The target is a DUF6572 domain-containing protein from Gammaproteobacteria.

Target sequence: MSIEQIEVIDAIGIDKETNEVVLTISDHLPWDDEHMFLLQDKLNTYLEFIESEQLNDVYPEALNRSVRINITCAYELSEFAFEFVQNVKNLGVNLTYDVLKS

Starting antibody Fv, numbered sequentially along each chain: VH: QVQLQESGPGLVAPSQSLSITCTVSGFPFPLYIMNWVRQPPGKGLEWLGMILLLDRTFYNSALKSRLSISKDNSKSQVFLKMNSLHTDDTARYYCARLSGFALDYWGQGTTVTVSS VL: DIVLTQSPASLSASVGETVTITCRASGNVRNRVAWYQQKQGKSPQLLVYYASKLADGVPSRFSGSGSGTQYSLKINSLQPDDFGSYYCQHSYSVPPTFGGGTKLEIK

Structure prediction before any mutation:
């Protein structure tokens, strides 16, 4: 499962250090305009999942925990992609990313 | 409850410009991709363009030279501007929200008539 | 640009019948197809997304199917409220184009 299946939550887990529920986006794509379109639509799917109480129904361990979205990226973020992530965080979304090492 | 409402000029003369405002509520507007679609009388739907986070825009290639889409996140508004109007631009203009590769909420639309 | 060809352009059917509308894409759209219903004088409304997933509140007599370049909308047991126009759209690439539409009329 990956960013290309925008209707799917790619992974759900608990961050043992922060006690957060982490919803992961698996992002295998190089950074270009098509990728940015996919990422924004994928994020909206995740936010709707969180806001609609579906998360609590599917993953009861999420109840009373903070939720974080993490993007696991195959490619280093472009300047525009980095700015996108910062803008989403500035809008109040708990969003992080990591870049897989090759 | 998601709401979208278009407001436009109604009647516009040829060669002038069209400006339409879409005002939205009920969702975190800055995070969503907004689209403009039009429908000439008795005809089908035509995609005009969309605006993403950070004001990245994409346009219908046939109309790109005449279109401009912008937004104001603080007012939850999306704007469509079209220059150099022709009578063929007479249509009902819709704004719509994109989610899940689909336009899940639409405004009621506003009719623009281009006539001298 | 990916072109969507809807057929038929016009269809007459009676209440209670089952109808199928097709949408053929000029290239593989990988199930990123939506279907909209538009009643006379109203805005389009989403019926199906991802080729086969029903939008919230849409009756189960509507169903979508297909893959690759061929997609269908099926309406079982037509009701009086189902008459109107139907459009497919892809969102696989830019521009996310619409099909030409299918007008469904009462026989």
């Amino acid at each position: 499962m990956s960013i290309e299946q925008i209707e799917v939550i790619d992974a759900i887990g608990i961050d043992k250090e922060t006690n957060e529920v982490v919803l992961t986006i698996s992002d295998h794509l190089p950074w270009d305009d098509e990728h940015m379109f996919l990422l924004q639509d994928k994020l909206n799917t995740y936010l709707e999942f969180i806001e609609s109480e579906q998360l609590n129904d599917v993953y009861p361990e999420a109840l009373n925990r903070s939720v974080r979205i993490n993007i696991t990226c195959a490619y280093e973020l472009s300047e525009f992609a980095f700015e996108f992530v910062q803008n989403v965080k500035n809008l109040g979304v708990n969003l992080t990313y990591d870049v897989l090492k090759s | 409850q998601v709401q979208l409402q278009e407001s436009g000029p109604g009647l516009v003369a040829p060669s002038q410009s069209l400006s339409i405002t879409c005002t939205v509520s009920g969702f975190p507007f800055p995070l969503y991709i907004m689209n403009w679609v039009r429908q000439p009388p008795g005809k089908g739907l035509e995609w005009l363009g969309m605006i993403l986070l950070l004001d990245r825009t994409f346009y219908n290639s046939a109309l790109k030279s005449r279109l401009s889409i912008s937004k104001d996140n603080s007012k939850s508004q999306v704007f469509l501007k079209m220059n150099s109007l022709h009578t063929d631009d007479t249509a009902r203009y819709y704004c719509a929200r994109l989610s899940g590769f689909a336009l899940d909420y639409w405004g009621q639309g506003t009719t623009v008539t281009v006539s001298s | 640009d990916i072109v969507l060809t809807q057929s038929p352009a016009s269809l007459s059917a009676s209440v209670g019948e089952t109808v199928t509308i097709t949408c053929r894409a000029s290239g593989n759209v990988r199930n990123r197809v939506a279907w909209y219903q538009q009643k006379q004088g109203k805005s389009p409304q989403l019926l199906v997304y991802y080729a086969s997933k029903l939008a919230d509140g849409v009756p189960s007599r509507f169903s979508g199917s297909g893959s690759g370049t061929q997609y269908s909308l099926k309406i079982n047991s037509l009701q009086p409220d189902d008459f109107g126009s139907y459009y497919c759209q892809h969102s696989y690439s830019v521009p996310p184009t619409f099909g030409g539409g299918t007008k469904l009329e009462i026989k």

All structures and effects on binding described here come from computational prediction, and none has been measured.

The first mutant, light-chain P96M, is predicted to be tolerated, with no clear gain or loss. The proline in CDR-L3 has no consistent contact with the target, and methionine only grazes target F37. The longer side chain seems to fit without adding much. The starting sequence remains the working design.

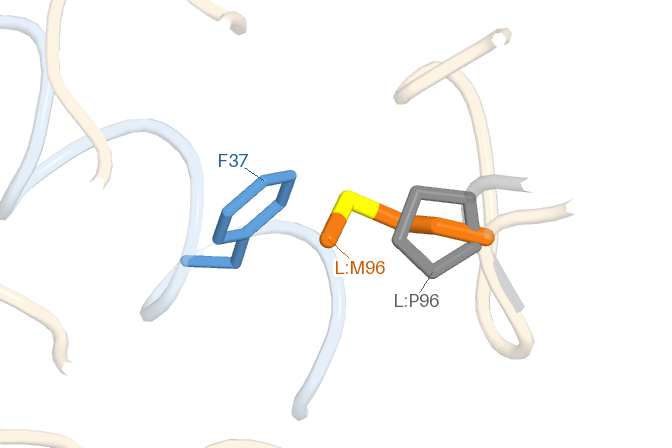
Light-chain P96M near target F37, with the old side chain in gray, the new one in orange and target residues in blue. Here and below, any dashes link polar atoms that lie close in one sampled model; the text goes by what most predictions agree on, which may be fewer bonds.

Heavy-chain Y32F is predicted to be damaging. This CDR-H1 tyrosine lies against target N44 and E48 and hydrogen-bonds to E48. Phenylalanine keeps the N44 contact but has no hydroxyl to offer the carboxylate, and heavy-chain S99 also loses its hydrogen bond to E48. Leaving that acid without these polar partners probably explains the cost, and the tyrosine stays.

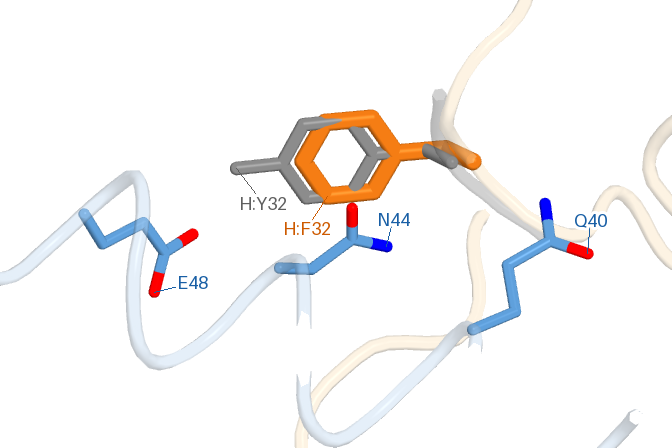
Heavy-chain Y32F with target Q40, N44 and E48.

At the neighboring position, heavy-chain L31Q is predicted to be severely damaging. The leucine's backbone hydrogen-bonds to target Q40 and N44, while its side chain rests on the hydrophobic patch formed by V88, L91 and V93. With glutamine, the complex cannot be modelled reliably, so there are no new contacts to compare. A polar amide is plausibly a poor match for that patch, and the replacement is dropped.

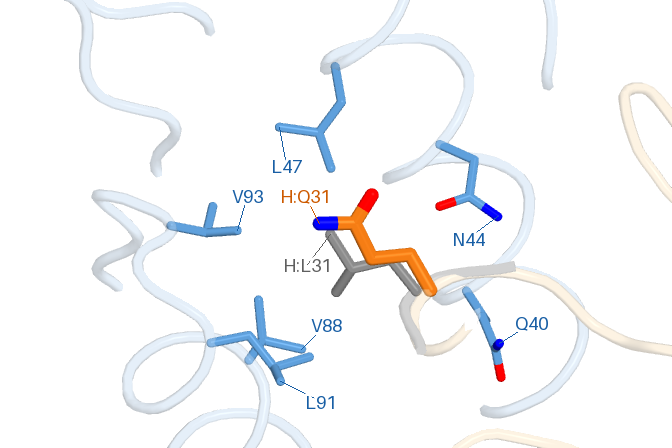
Heavy-chain L31Q with target Q40, N44, L47, V88, L91 and V93.

The mutant heavy-chain P30I is predicted to be damaging and is not kept. Both proline and isoleucine touch target L91, but contacts change nearby: heavy-chain L31 loses target V88 and V93, and heavy-chain L53 loses N87. The bulky, branched side chain may shift CDR-H1 enough to unseat its neighbors.

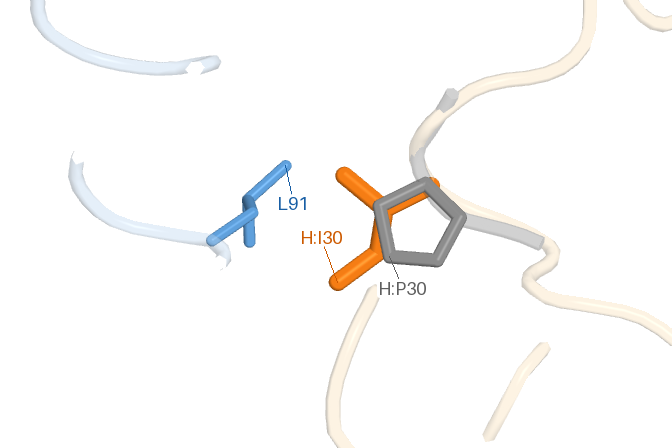
Heavy-chain P30I beside target L91.

Heavy-chain I33L is predicted to be highly damaging. Isoleucine and leucine both sit against target F37 and Q40, so the contacts do not explain the result. The position of the side-chain branch may matter for the fit of CDR-H1, and the working design keeps isoleucine.

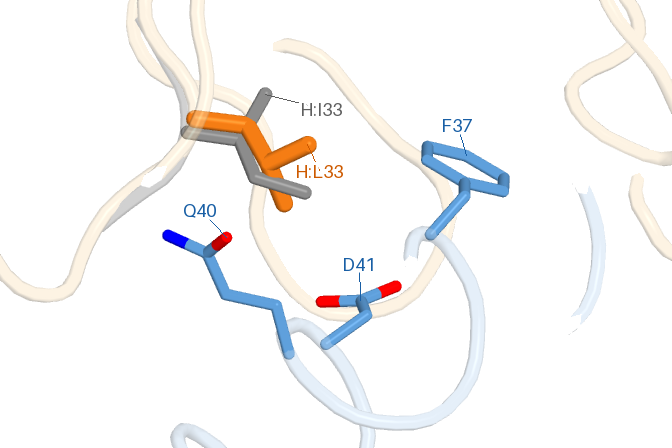
Heavy-chain I33L with target F37, Q40 and D41.

In CDR-H2, heavy-chain R56L is predicted to be strongly advantageous. Arginine forms a salt bridge with target D33 and leans on F80. Leucine gives up the charge pairing, stays in contact with both residues and also reaches M36. The methionine and phenylalanine offer a nonpolar surface, and covering it appears to be worth more than the salt bridge. This mutant becomes the working design.

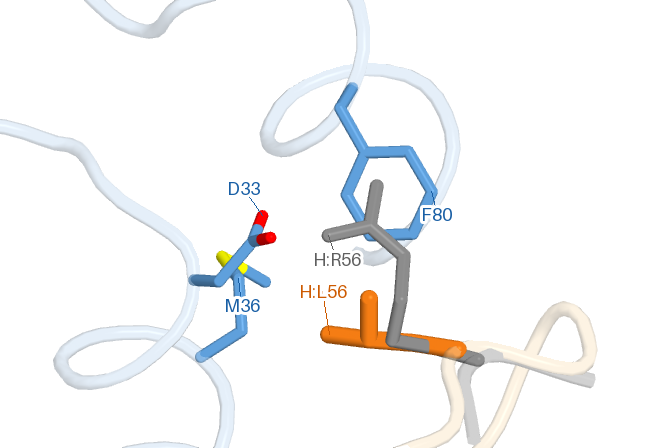
Heavy-chain R56L with target D33, M36 and F80.

The CDR-H3 replacement heavy-chain F101G is predicted to be advantageous. Phenylalanine contacts target I6, F37 and L38, and its backbone hydrogen-bonds to D41. Glycine retains only the backbone bond, so the contacts alone do not account for the gain. Removing the ring may relieve crowding or let the loop settle more comfortably against D41. F101G joins R56L in the working design.

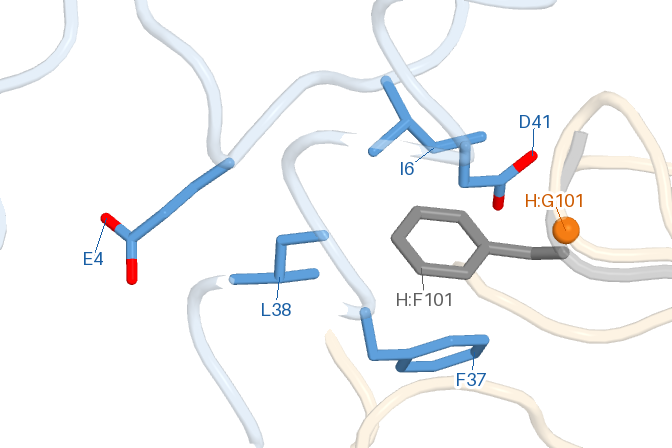
Heavy-chain F101G with target E4, I6, F37, L38 and D41.

For heavy-chain F58Q, the effect is predicted to be damaging. The CDR-H2 phenylalanine lies against target D33, which glutamine hardly reaches, and heavy-chain L52 loses its contact with target Q40. The ring may both cover the target and support the neighboring part of the loop. It is retained.

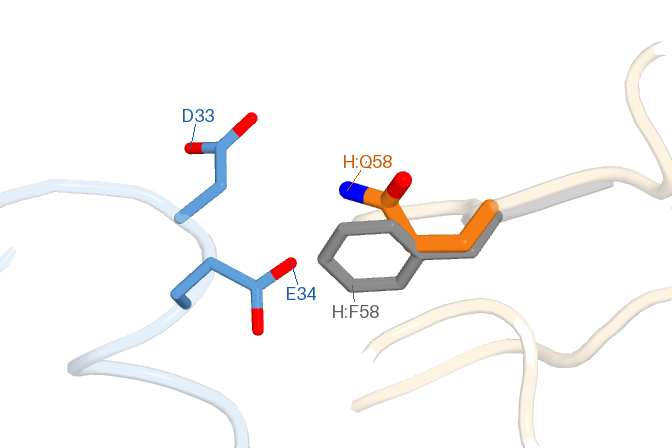
Heavy-chain F58Q with target D33 and E34.

A mutant combining heavy-chain L31I, Y32G and F58G is predicted to be damaging. Isoleucine keeps the backbone hydrogen bond to target N44 but loses the one to Q40, along with the contacts to V88, L91 and V93. Glycine at 32 only brushes Q40 and N44 and makes no bond to E48, while glycine at 58 no longer holds D33. Any of these losses could contribute, and none of the replacements is carried forward.

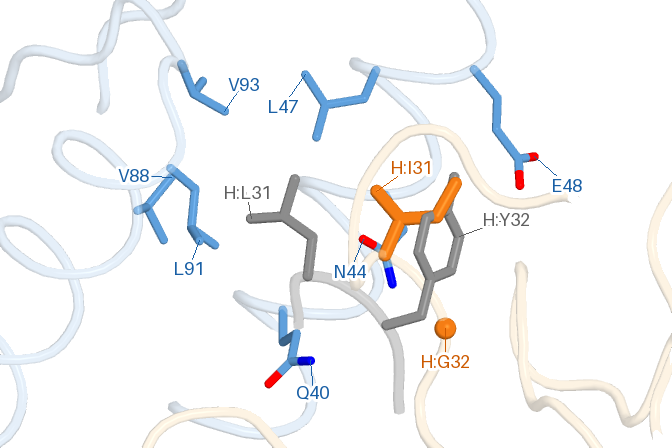
Heavy-chain L31I and Y32G with target Q40, N44, L47, E48, V88, L91 and V93.

Heavy-chain G100M is predicted to be tolerated, leaving the design about level. The backbone hydrogen bond from this CDR-H3 position to target D41 survives, and methionine adds a contact with T45. There seems to be room for a side chain, though this one brings no clear benefit. The working design is unchanged.

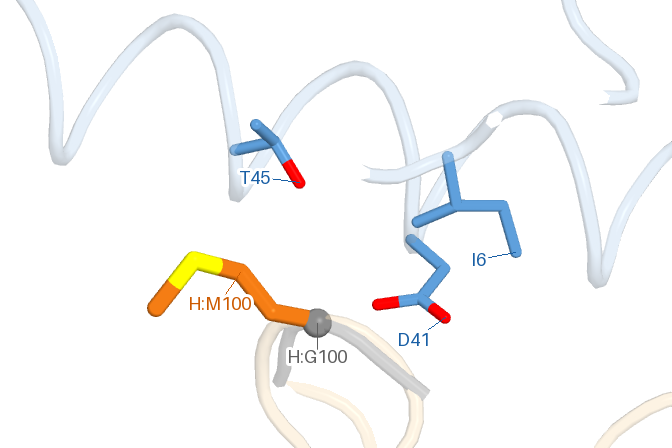
Heavy-chain G100M with target I6, D41 and T45.

Together, heavy-chain S99K, light-chain R32K and light-chain V94L are predicted to be tolerated. Lysine at heavy-chain 99 trades the serine's hydrogen bond to target E48 for a salt bridge and side-chain contact. In CDR-L1, the arginine's glancing contacts with target E4, I6, F37, L38 and D41 give way to a lysine hydrogen bond with the E4 backbone. Leucine in CDR-L3 keeps target E34 and adds F37, and heavy-chain L52 picks up M36. These new interactions yield no net gain, perhaps because burying charged groups has its own cost, and the mutant is set aside.

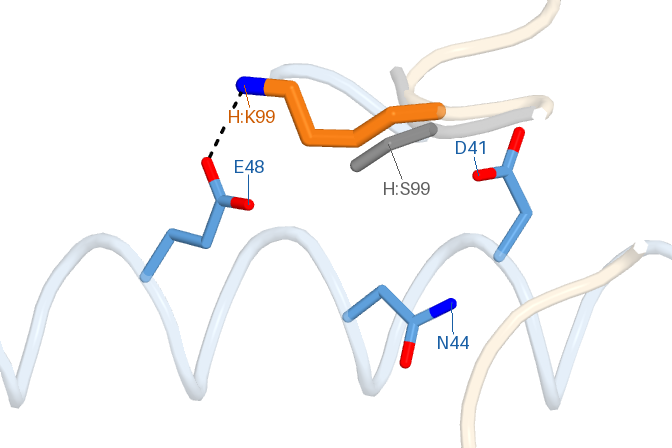
Heavy-chain S99K with target D41, N44 and E48.

The combination of heavy-chain S99L, heavy-chain G100A and light-chain P96M is predicted to be advantageous. Leucine replaces the serine's hydrogen bond to target E48 with side-chain contacts to N44 and E48. Alanine preserves the backbone bond to D41, and methionine again just skims F37. Heavy-chain D104 is also no longer close to target E48, which removes a pairing of like charges. Better packing and less repulsion could both help. P96M made little difference alone in the starting design, which hints at the CDR-H3 replacements but singles out neither. All three enter the working design.

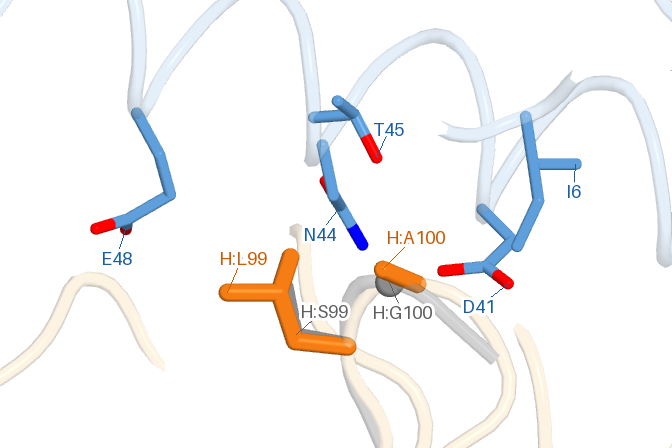
Heavy-chain S99L and G100A with target I6, D41, N44, T45 and E48.

Heavy-chain G101P is predicted to be damaging. Glycine hydrogen-bonds to target D41 through its backbone, whereas proline makes only faint contact. Proline has no backbone NH to donate and also restricts the loop's shape. Since phenylalanine and glycine both make this bond, its loss is a likely cause, and glycine stays.

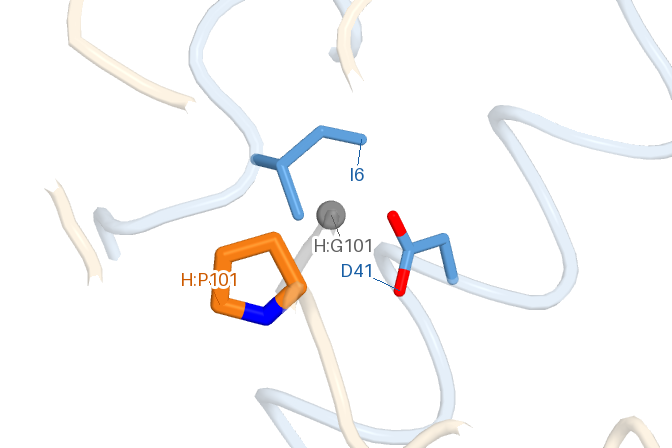
Heavy-chain G101P with target I6 and D41.

The mutant carrying heavy-chain I33R, heavy-chain L99R and light-chain R32Y is predicted to be severely damaging. In the working design, I33 sits against target F37, Q40 and D41, L99 lies along N44 and E48, and light-chain R32 lightly touches E4 and L38. The mutant gives no trustworthy model of the complex. I33R is a reasonable suspect, since even leucine was costly there, but the three effects cannot be separated. All are discarded.

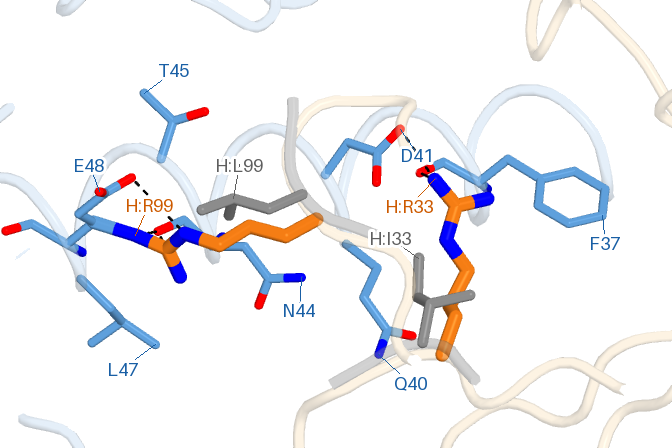
Heavy-chain I33R and L99R with target F37, Q40, D41, N44, T45, L47 and E48.

Heavy-chain P30A, L53Q and A100D are predicted to be tolerated as a set. Alanine still touches target L91. Glutamine in CDR-H2 keeps the backbone bond to Q40 and the contact with F84, rests against Q40, and hydrogen-bonds to N87. Aspartate keeps the backbone bond to D41 but brings a negative charge close to both D41 and E7. Light-chain R32 gains a salt bridge to target D41 and a contact with I6, while light-chain Y50 gains a hydrogen bond to E7 and loses I6. Heavy-chain L31 loses V88. The gains and losses may cancel, and the working design stays as it is.

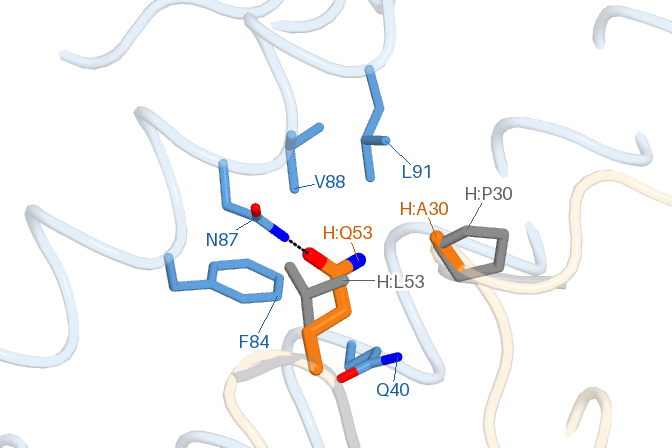
Heavy-chain L53Q and P30A with target Q40, F84, N87, V88 and L91.

Combining heavy-chain L31F, F58Y and A100R is predicted to be damaging. Phenylalanine at 31 keeps both backbone bonds and target L91, but exchanges V88 and V93 for L47. Tyrosine at 58 stays against D33 and hydrogen-bonds to its backbone, but loses F37. Arginine keeps the backbone bond to D41 and reaches I6, E7 and T45. Elsewhere, heavy-chain L53 trades target N87 for Q40, heavy-chain L56 loses D33, and light-chain V94 gains a backbone bond to E34. Poorer hydrophobic fit may outweigh the added contacts, though no single replacement can be blamed. The mutant is not adopted.

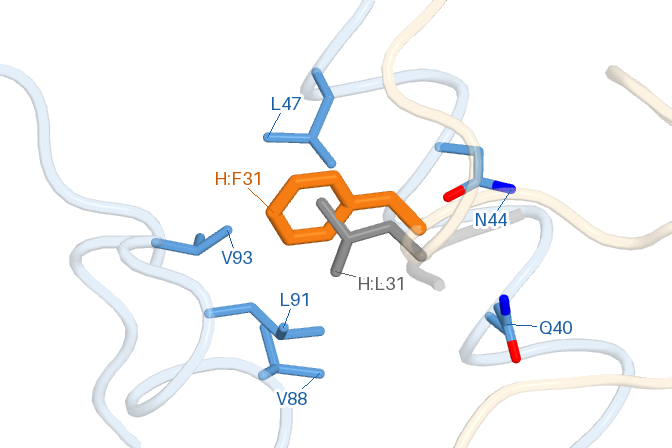
Heavy-chain L31F with target Q40, N44, L47, V88, L91 and V93.

The best design overall carries heavy-chain R56L, S99L, G100A and F101G with light-chain P96M. It is predicted to bind much better than the starting antibody, and its interface is modelled with confidence.

Final sequence: VH: QVQLQESGPGLVAPSQSLSITCTVSGFPFPLYIMNWVRQPPGKGLEWLGMILLLDLTFYNSALKSRLSISKDNSKSQVFLKMNSLHTDDTARYYCARLLAGALDYWGQGTTVTVSS VL: DIVLTQSPASLSASVGETVTITCRASGNVRNRVAWYQQKQGKSPQLLVYYASKLADGVPSRFSGSGSGTQYSLKINSLQPDDFGSYYCQHSYSVPMTFGGGTKLEIK

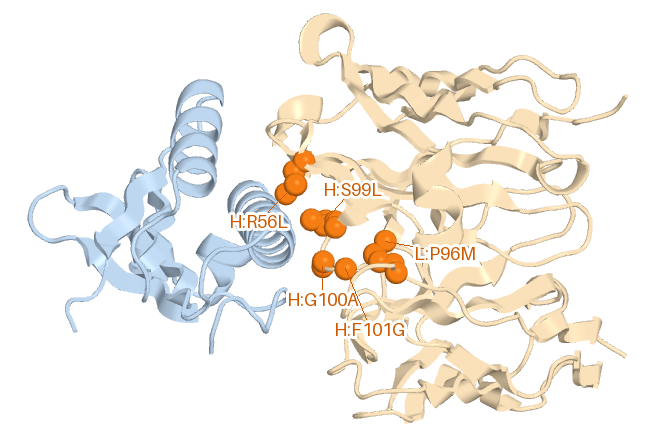
The final complex, with the target in pale blue, the antibody in pale orange and side chains that differ from the start as orange spheres.

Against this target, the predictions favor a largely hydrophobic heavy-chain surface fitted to the helices and held by a few hydrogen bonds. In CDR-H1 they favor leucine at 31 for target V88, L91 and V93, tyrosine at 32 for E48, and isoleucine at 33 for F37 and Q40. In CDR-H2, leucine at 56 suits target M36 and F80, and phenylalanine at 58 covers D33 and F37. Heavy-chain M50, L52 and L54, never varied, and L53 extend that surface over target F37, F80, F84 and N87.

In CDR-H3, the predictions favor backbone hydrogen bonds to target D41 from positions 100 and 101, with glycine at 101. Position 100 keeps its bond with every side chain tried, and leucine at 99 with alanine at 100 is supported as part of a combination. The light chain contributes less, chiefly through Y50 against target I6 and E7.

The changes to avoid on the heavy chain are bulk like isoleucine at 30, glutamine at 31 or 58, loss of the hydroxyl at 32, even a conservative swap at 33, and proline at 101. Although the target presents many acidic residues, added salt bridges bring no clear predicted gain, and the largest improvement comes from exchanging one for nonpolar contact.